The target is a 2OG-Fe(II) oxygenase from Xanthomonadales.

Target sequence: MGFFYTQIDRYLGEYNARLPMSLPVPTRPLLEDLRIKRYRNDADDRFQPHFDAGDKYANRYMVFLWYLNDVAEGGETEFSDLGIKVQARAGRLLMFPPYWMFQHAGLKPRSNDKYIVSTYMLF

Starting binder: GPPPIMVIDAGDFPDELKKMVQELLKKIYKKLKKERGDDEPKESLFDLEPLSDDSDPLIILLDELFELVEDDDDDDGDEVLDINIKKLEKLLD

Every structure and outcome here is a computed prediction, with no experimental measurement behind it.

## Variant 1

We begin with V7E/L62I/D63Q. The binder's strand residue Val7 rests on target Val86 and Arg92. In its second helix, Leu62 touches target Ile36 and Tyr115, and Asp63 forms a salt bridge with Arg38.

The result is predicted to grip the target less firmly, so the starting design remains the running best. Ile62 keeps both partners, but Glu7 leaves Arg92 and Gln63 trades its salt bridge for a hydrogen bond to Tyr115. Binder Asp78 also loses its bridge to target Lys37, so weaker charge pairing may contribute.

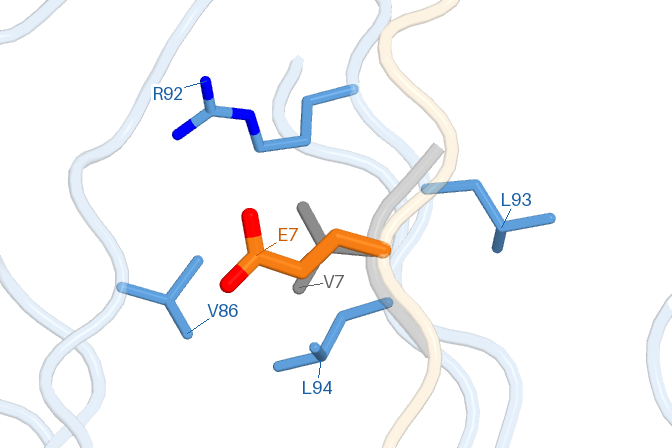
V7E near target Val86, Arg92 and Leu93, with the old side chain gray, the new one orange and target residues blue. The close-ups each come from a single predicted structure, whose polar contacts are dashed; some don't hold up in repeat predictions, and the text doesn't count them.

## Variant 2

Next comes L17A/I59Q/L62Y/E79N. Binder Leu17, in the first helix, touches target Phe4 and Leu68. Ile59 covers target Leu68, Asn69 and Tyr115, Leu62 lies on Ile36 and Tyr115, and loop residue Glu79 hydrogen-bonds backbone to backbone with Arg46.

This variant is modelled to bind less tightly than the running best. Ala17 no longer reaches Leu68, Gln59 finds no lasting partner, Tyr62 leaves Ile36, and Asn79 loses the backbone bond. Thinner hydrophobic coverage is a plausible cause.

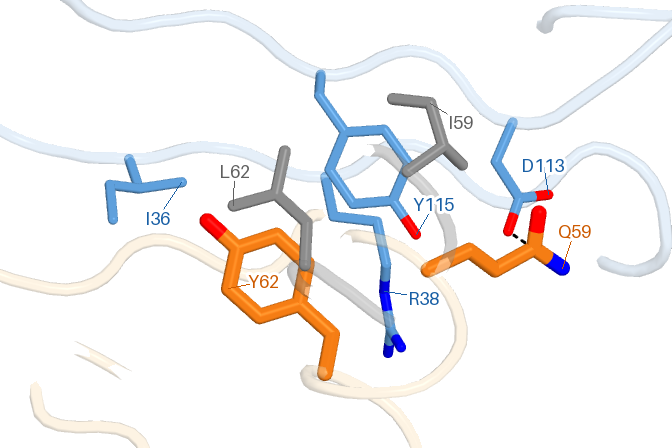
I59Q/L62Y near target Ile36, Arg38 and Tyr115, with the old binder overlaid on the new pose.

## Variant 3

Now consider P4A/L81A/D82E. The binder's loop residue Pro4 touches target Phe102. On its second strand, Leu81 contacts target Arg38 and Arg40, while Asp82 pairs with Arg35.

These substitutions are likely an improvement, and they become the running best. Ala4 gains a backbone hydrogen bond to target Tyr15, perhaps because replacing proline frees the backbone. The longer Glu82 bridges both Arg35 and Lys37, and Ala81 keeps its backbone bond to Arg38. We cannot separate their contributions.

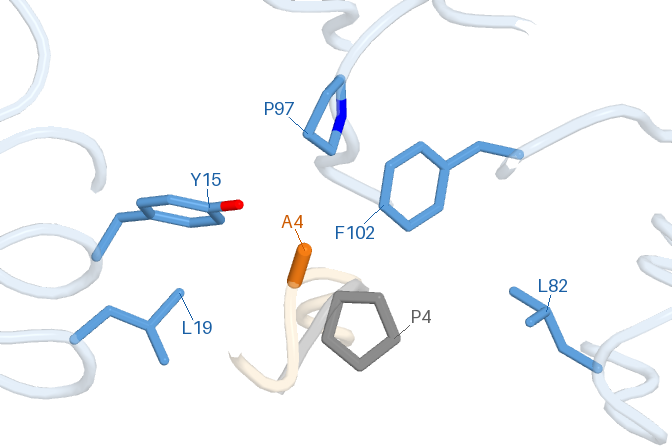
P4A near target Tyr15, Pro97 and Phe102.

## Variant 4

In V7I/D12L/L17E, binder Val7 starts on target Val86 and Arg92, loop residue Asp12 grazes Phe3, and Leu17 rests on Phe4.

With these substitutions, predicted affinity falls, and we keep variant 3. Ile7 preserves its contacts and Leu12 adds several, but Glu17 leaves Phe4, and binder Ala10 loses its backbone bond to target Gly91. A charge at position 17 probably suits these aromatic surroundings poorly.

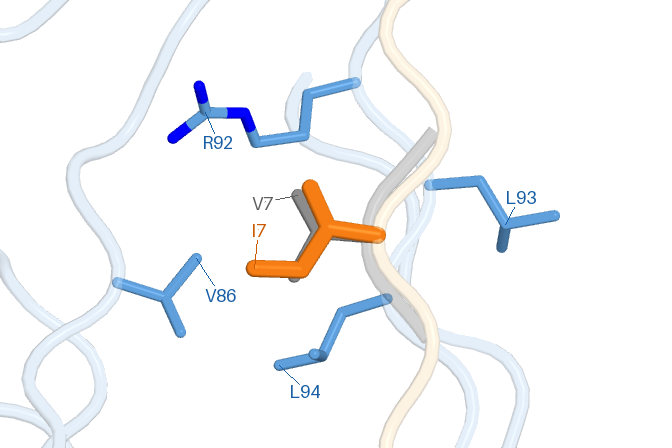
V7I near target Val86, Arg92 and Leu94.

## Variant 5

E67D/E82Y/I83M/N84H centres on the binder's second strand. Glu82 bridges target Arg35 and Lys37, Ile83 pairs its backbone with Ile36, and Asn84 hydrogen-bonds to Asp33. Helix residue Glu67 has no regular partner.

The computed call is a loss. Met83 keeps the backbone pairing, but Tyr82 cannot form salt bridges and His84 drops the hydrogen bond. This stretch of the target seems to reward matched polar partners beyond simple contact.

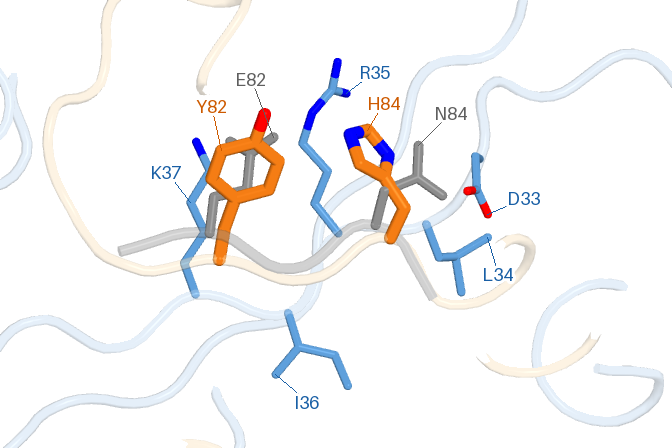
E82Y/N84H near target Asp33, Arg35 and Lys37.

## Variant 6

Take I5R/G11K/F13Y/D76H. The binder's loop residue Ile5 lies on target Phe79 and Phe102, and Phe13, in its first helix, nestles among target Phe3, Phe4, Trp66, Tyr67, Leu68 and Gly91. Binder Gly11 and Asp76 only brush the surface.

We get a weaker predicted grip than the running best. Arg5 abandons both rings. Tyr13 hydrogen-bonds to Trp66 but leaves Phe4, Tyr67 and Leu68. Both hydrophobic patches may tolerate added polarity badly.

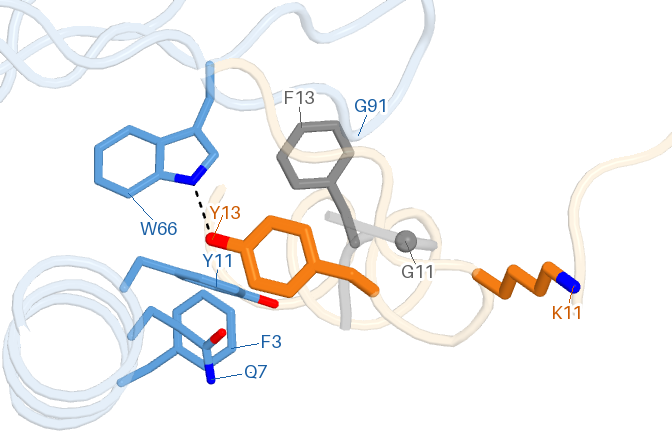
F13Y/G11K near target Phe3, Trp66 and Gly91, with the old binder overlaid on the new pose.

## Variant 7

Next is I8V/E16K/L17M/D76E. The binder's strand residue Ile8 touches target Tyr11, Leu93 and Met95, and Leu17 touches Phe4. Binder Glu16 has no settled contact, while Asp76 skims target Phe47.

This variant is expected to bind more tightly and takes over as the running best. Val8 keeps Tyr11 and its backbone bond to Leu93, Lys16 reaches Phe3, and Met17 spans Phe4, Leu68 and Val117. Binder Asp9 exchanges its salt bridge with target Arg92 for a backbone hydrogen bond to Tyr11. Flexible methionine may fill the hydrophobic patch better, though it is never tested alone.

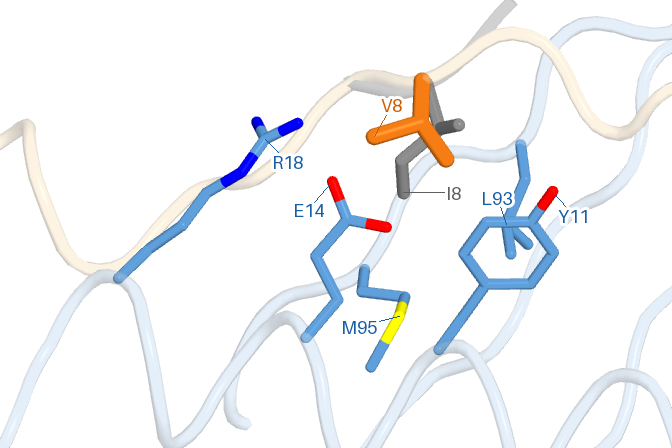
I8V near target Tyr11, Leu93 and Met95.

## Variant 8

For P2N/A10P/I59V, binder Pro2 starts against target Ile84. Ala10, just past the first strand, touches target Tyr11 and bonds to the backbone of Gly91. Ile59 contacts target Asn69 and Tyr115.

This is likely a major setback. Asn2 makes only glancing contact, Val59 loses Tyr115, and Pro10 loses the Gly91 bond. Proline has no backbone hydrogen to donate, which may help unsettle the adjoining strand.

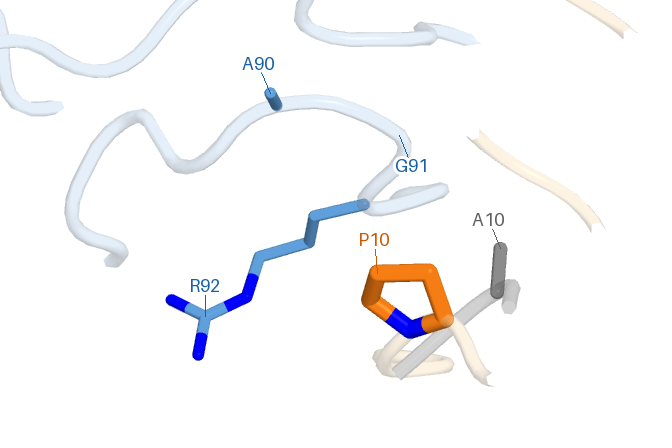
A10P near target Ala90, Gly91 and Arg92, with the old binder overlaid on the new pose.

## Variant 9

Now we try L62D/A81M/K86R. Binder Leu62 sits among target Ile36, Leu68 and Tyr115, Ala81 pairs with the backbone of Arg38, and Lys86, in the third helix, touches Asp33.

Predicted affinity falls sharply. No reliable bound arrangement emerges, so we have no new contacts to inspect. Burying aspartate among hydrophobic side chains is the natural suspect.

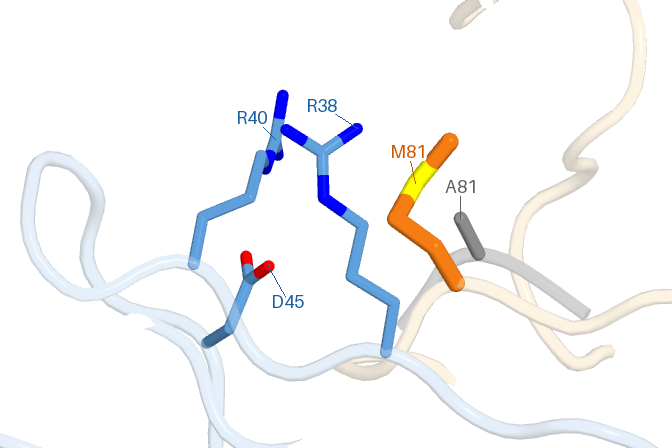
A81M near target Arg38, Arg40 and Asp45.

## Variant 10

V7Y/V8M/D9Y rewrites much of the binder's first strand. Val7 touches target Val86 and Arg92, Val8 pairs with Leu93, and Asp9 has its backbone bond to Tyr11.

The computed call is a heavy loss. Tyr7 reaches target Leu94 and Met8 moves to Arg92, while the hydrogen bonds to Leu93, Tyr11 and Gly91 disappear. The added bulk probably displaces the strand.

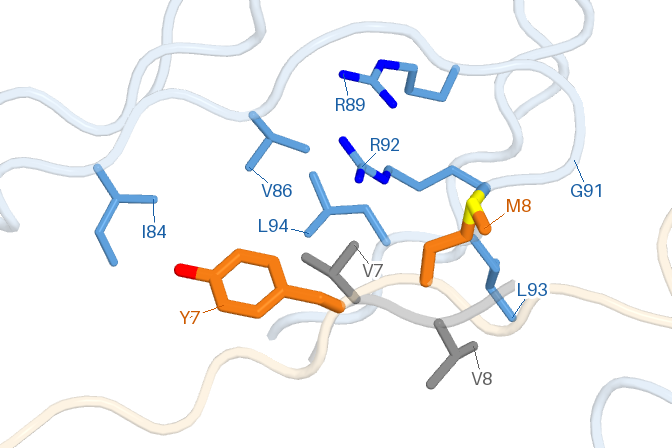
V7Y/V8M near target Val86, Arg92, Leu93 and Leu94.

## Variant 11

In A4F/A10N/L65V/V80D, binder Ala4 starts at target Tyr15 and Phe102, and Ala10 at Tyr11 and Gly91. Helix residue Leu65 grazes target Ile36, and loop residue Val80 rests on Lys37, Tyr39 and Asp45.

The modelled grip is far weaker than that of the running best. Phe4 keeps alanine's contacts, but Asn10 hydrogen-bonds to Tyr11 and loses Gly91. Asp80 largely withdraws, possibly repelled by Asp45.

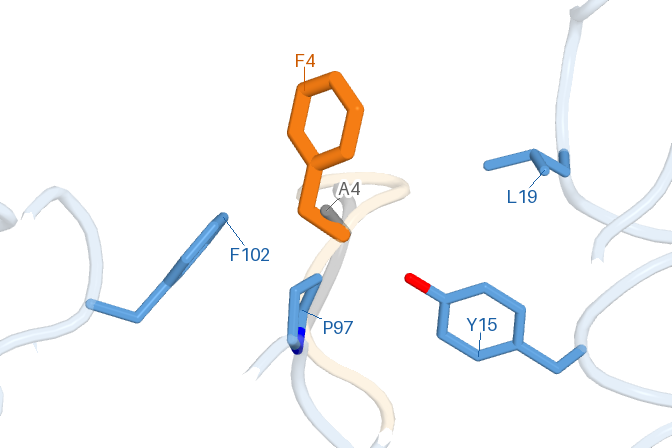
A4F near target Tyr15, Pro97 and Phe102.

## Variant 12

Consider A4V/K16N/F66N/E76R. Binder Ala4 contacts target Tyr15 and Phe102, Lys16 touches Phe3, and Glu76 brushes Phe47. Phe66, in the second helix, spreads across target Ile36, Lys37, Arg38 and Tyr115.

This variant is predicted to bind much less tightly, and its placement on the target is uncertain. Replacing a broad ring with small, polar asparagine could remove an anchor, but we lack contacts to confirm that.

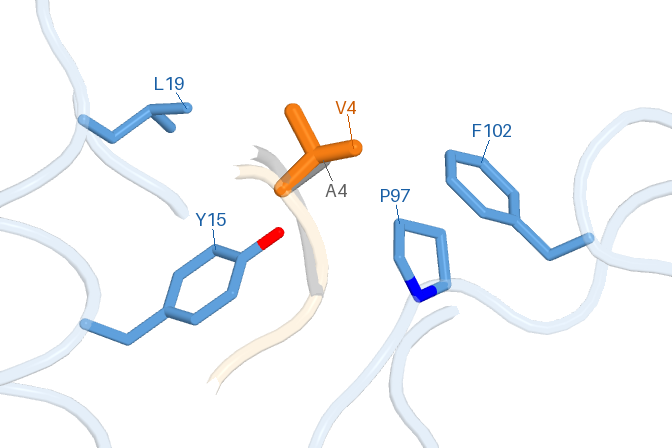
A4V near target Tyr15, Leu19 and Phe102.

## Variant 13

Next comes A10Y/G11I/F66I/V80F. Binder Ala10 bonds to target Gly91, which Gly11 grazes. Phe66 covers the patch around target Ile36 and Tyr115, and Val80 touches Lys37, Tyr39 and Asp45.

This is likely a large step backward. Phe80 reaches target Phe47, but Tyr10 loses the Gly91 bond and Ile66 retains only Arg38. Hydrophobicity alone seems insufficient at position 66.

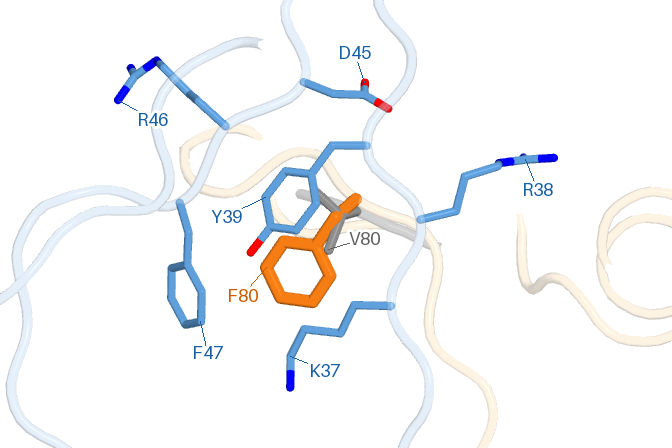
V80F near target Lys37, Tyr39 and Phe47.

## Variant 14

With I5V/L62F/F66L, we change binder Ile5, on target Phe79 and Phe102, along with Leu62 and Phe66, which share target Ile36 and Tyr115.

Computed affinity drops steeply. Val5 adds target Ile84 and Phe96, but Phe62 leaves Leu68 and Leu66 only skims Arg38. Moving the ring one helical turn apparently fails to replace it, although the binder's first strand also loses contacts.

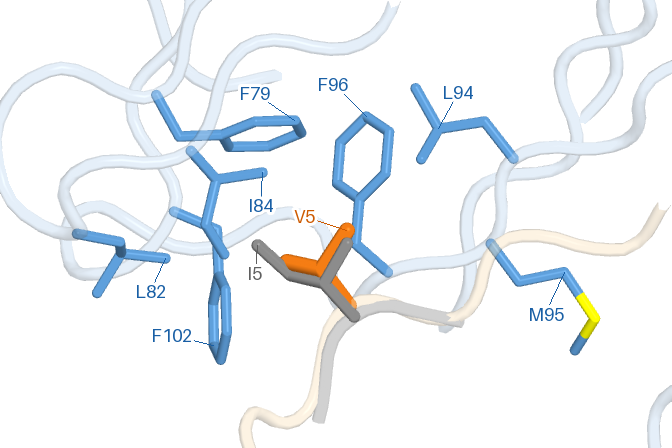
I5V near target Phe79, Ile84, Phe96 and Phe102.

## Variant 15

Now take M6Y/N84W/E89M. The binder's strand residue Met6 lies among target Tyr11, Glu14, Tyr15, Arg18 and Met95. Asn84 hydrogen-bonds to target Asp33, and helix residue Glu89 brushes Met1.

The predicted call is a severe loss, and the binder sits differently. Tyr6 hydrogen-bonds to Glu14 but leaves Tyr11, while Trp84 and Met89 have no stable partners. The rigid rings may fit poorly, though the shifted pose obscures the cause.

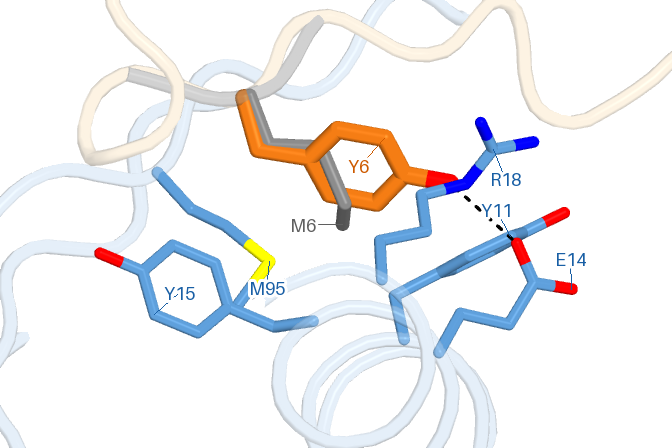
M6Y near target Tyr11, Glu14, Tyr15 and Met95.

## Variant 16

In I59F/E76Y/E82P, binder Ile59 starts on target Asn69 and Tyr115, Glu76 grazes Phe47, and Glu82 pairs with Arg35.

We get a much looser predicted grip. Phe59 adds target Leu68 and Tyr76 stays peripheral. Pro82 loses the salt bridge and may strain its strand. Contacts also vanish around the binder's first strand, which these local changes do not readily explain.

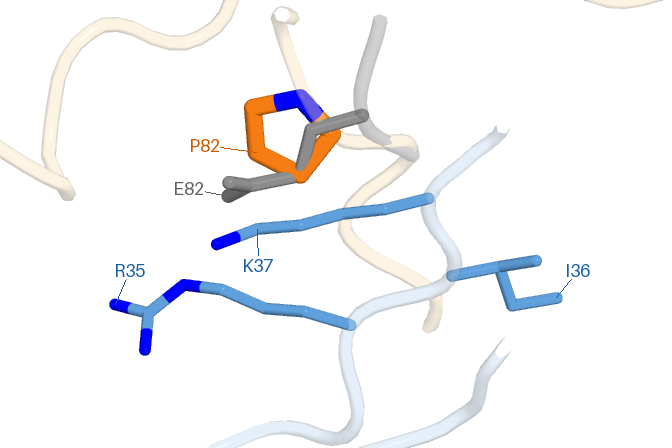
E82P near target Arg35, Ile36 and Lys37.

## Variant 17

We turn to M6Q/E82D/N84L. Binder Met6 occupies its site between target Tyr11, Tyr15 and Met95, Glu82 bridges Arg35, and Asn84 bonds to Asp33.

This variant is modelled to bind far less tightly than the running best. Asp82 keeps the bridge, but Leu84 loses Asp33. Gln6 hydrogen-bonds to target Tyr15 and Arg18 while giving up packing on Tyr11 and Met95, probably a poor exchange.

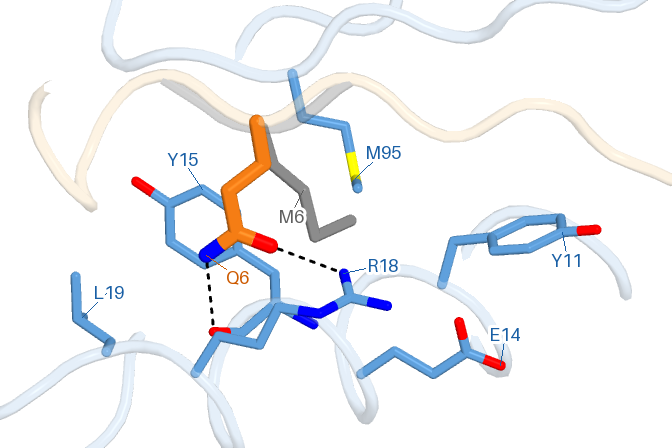
M6Q near target Tyr11, Tyr15, Arg18 and Met95.

## What the predictions favor

The best design overall is variant 7, carrying P4A/L81A/D82E and I8V/E16K/L17M/D76E.

Final binder: GPPAIMVVDAGDFPDKMKKMVQELLKKIYKKLKKERGDDEPKESLFDLEPLSDDSDPLIILLDELFELVEDDDDDEGDEVAEINIKKLEKLLD

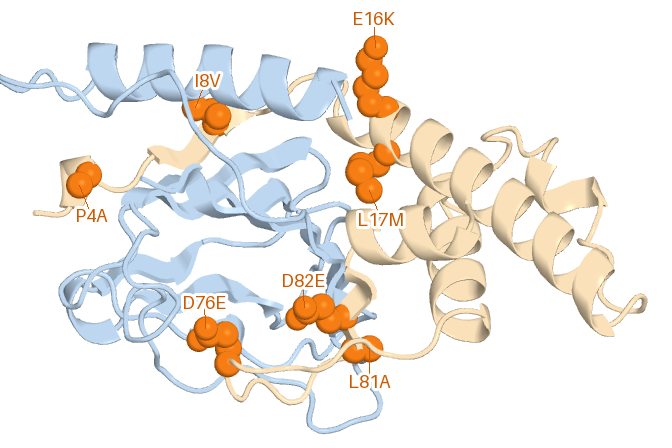
The final complex, with the target pale blue, the binder pale orange and side chains changed from the start as orange spheres.

The predictions favor a binder that pairs backbones with the target in two places. Binder positions 6, 8 and 10 meet target Met95, Leu93 and Gly91, while positions 81, 83 and 85 meet Arg38, Ile36 and Leu34. The first stretch does best with flexible methionine at 6, compact valines at 7 and 8, and alanines at 4 and 10. The second favors an acid at 82, facing target Arg35 and Lys37, and asparagine at 84 for Asp33.

Hydrophobic side chains carry much of the rest. Binder Ile5 covers target Phe79 and Phe102, Phe13 and Met17 share the patch around Phe4 and Leu68, and Ile59, Leu62 and Phe66 gather around Tyr115.

Since substitutions always come in groups, advice on single positions remains an inference. The predictions argue against charges at these hydrophobic sites, proline at 10 or 82, crowding the first strand, and giving up the ring at 66.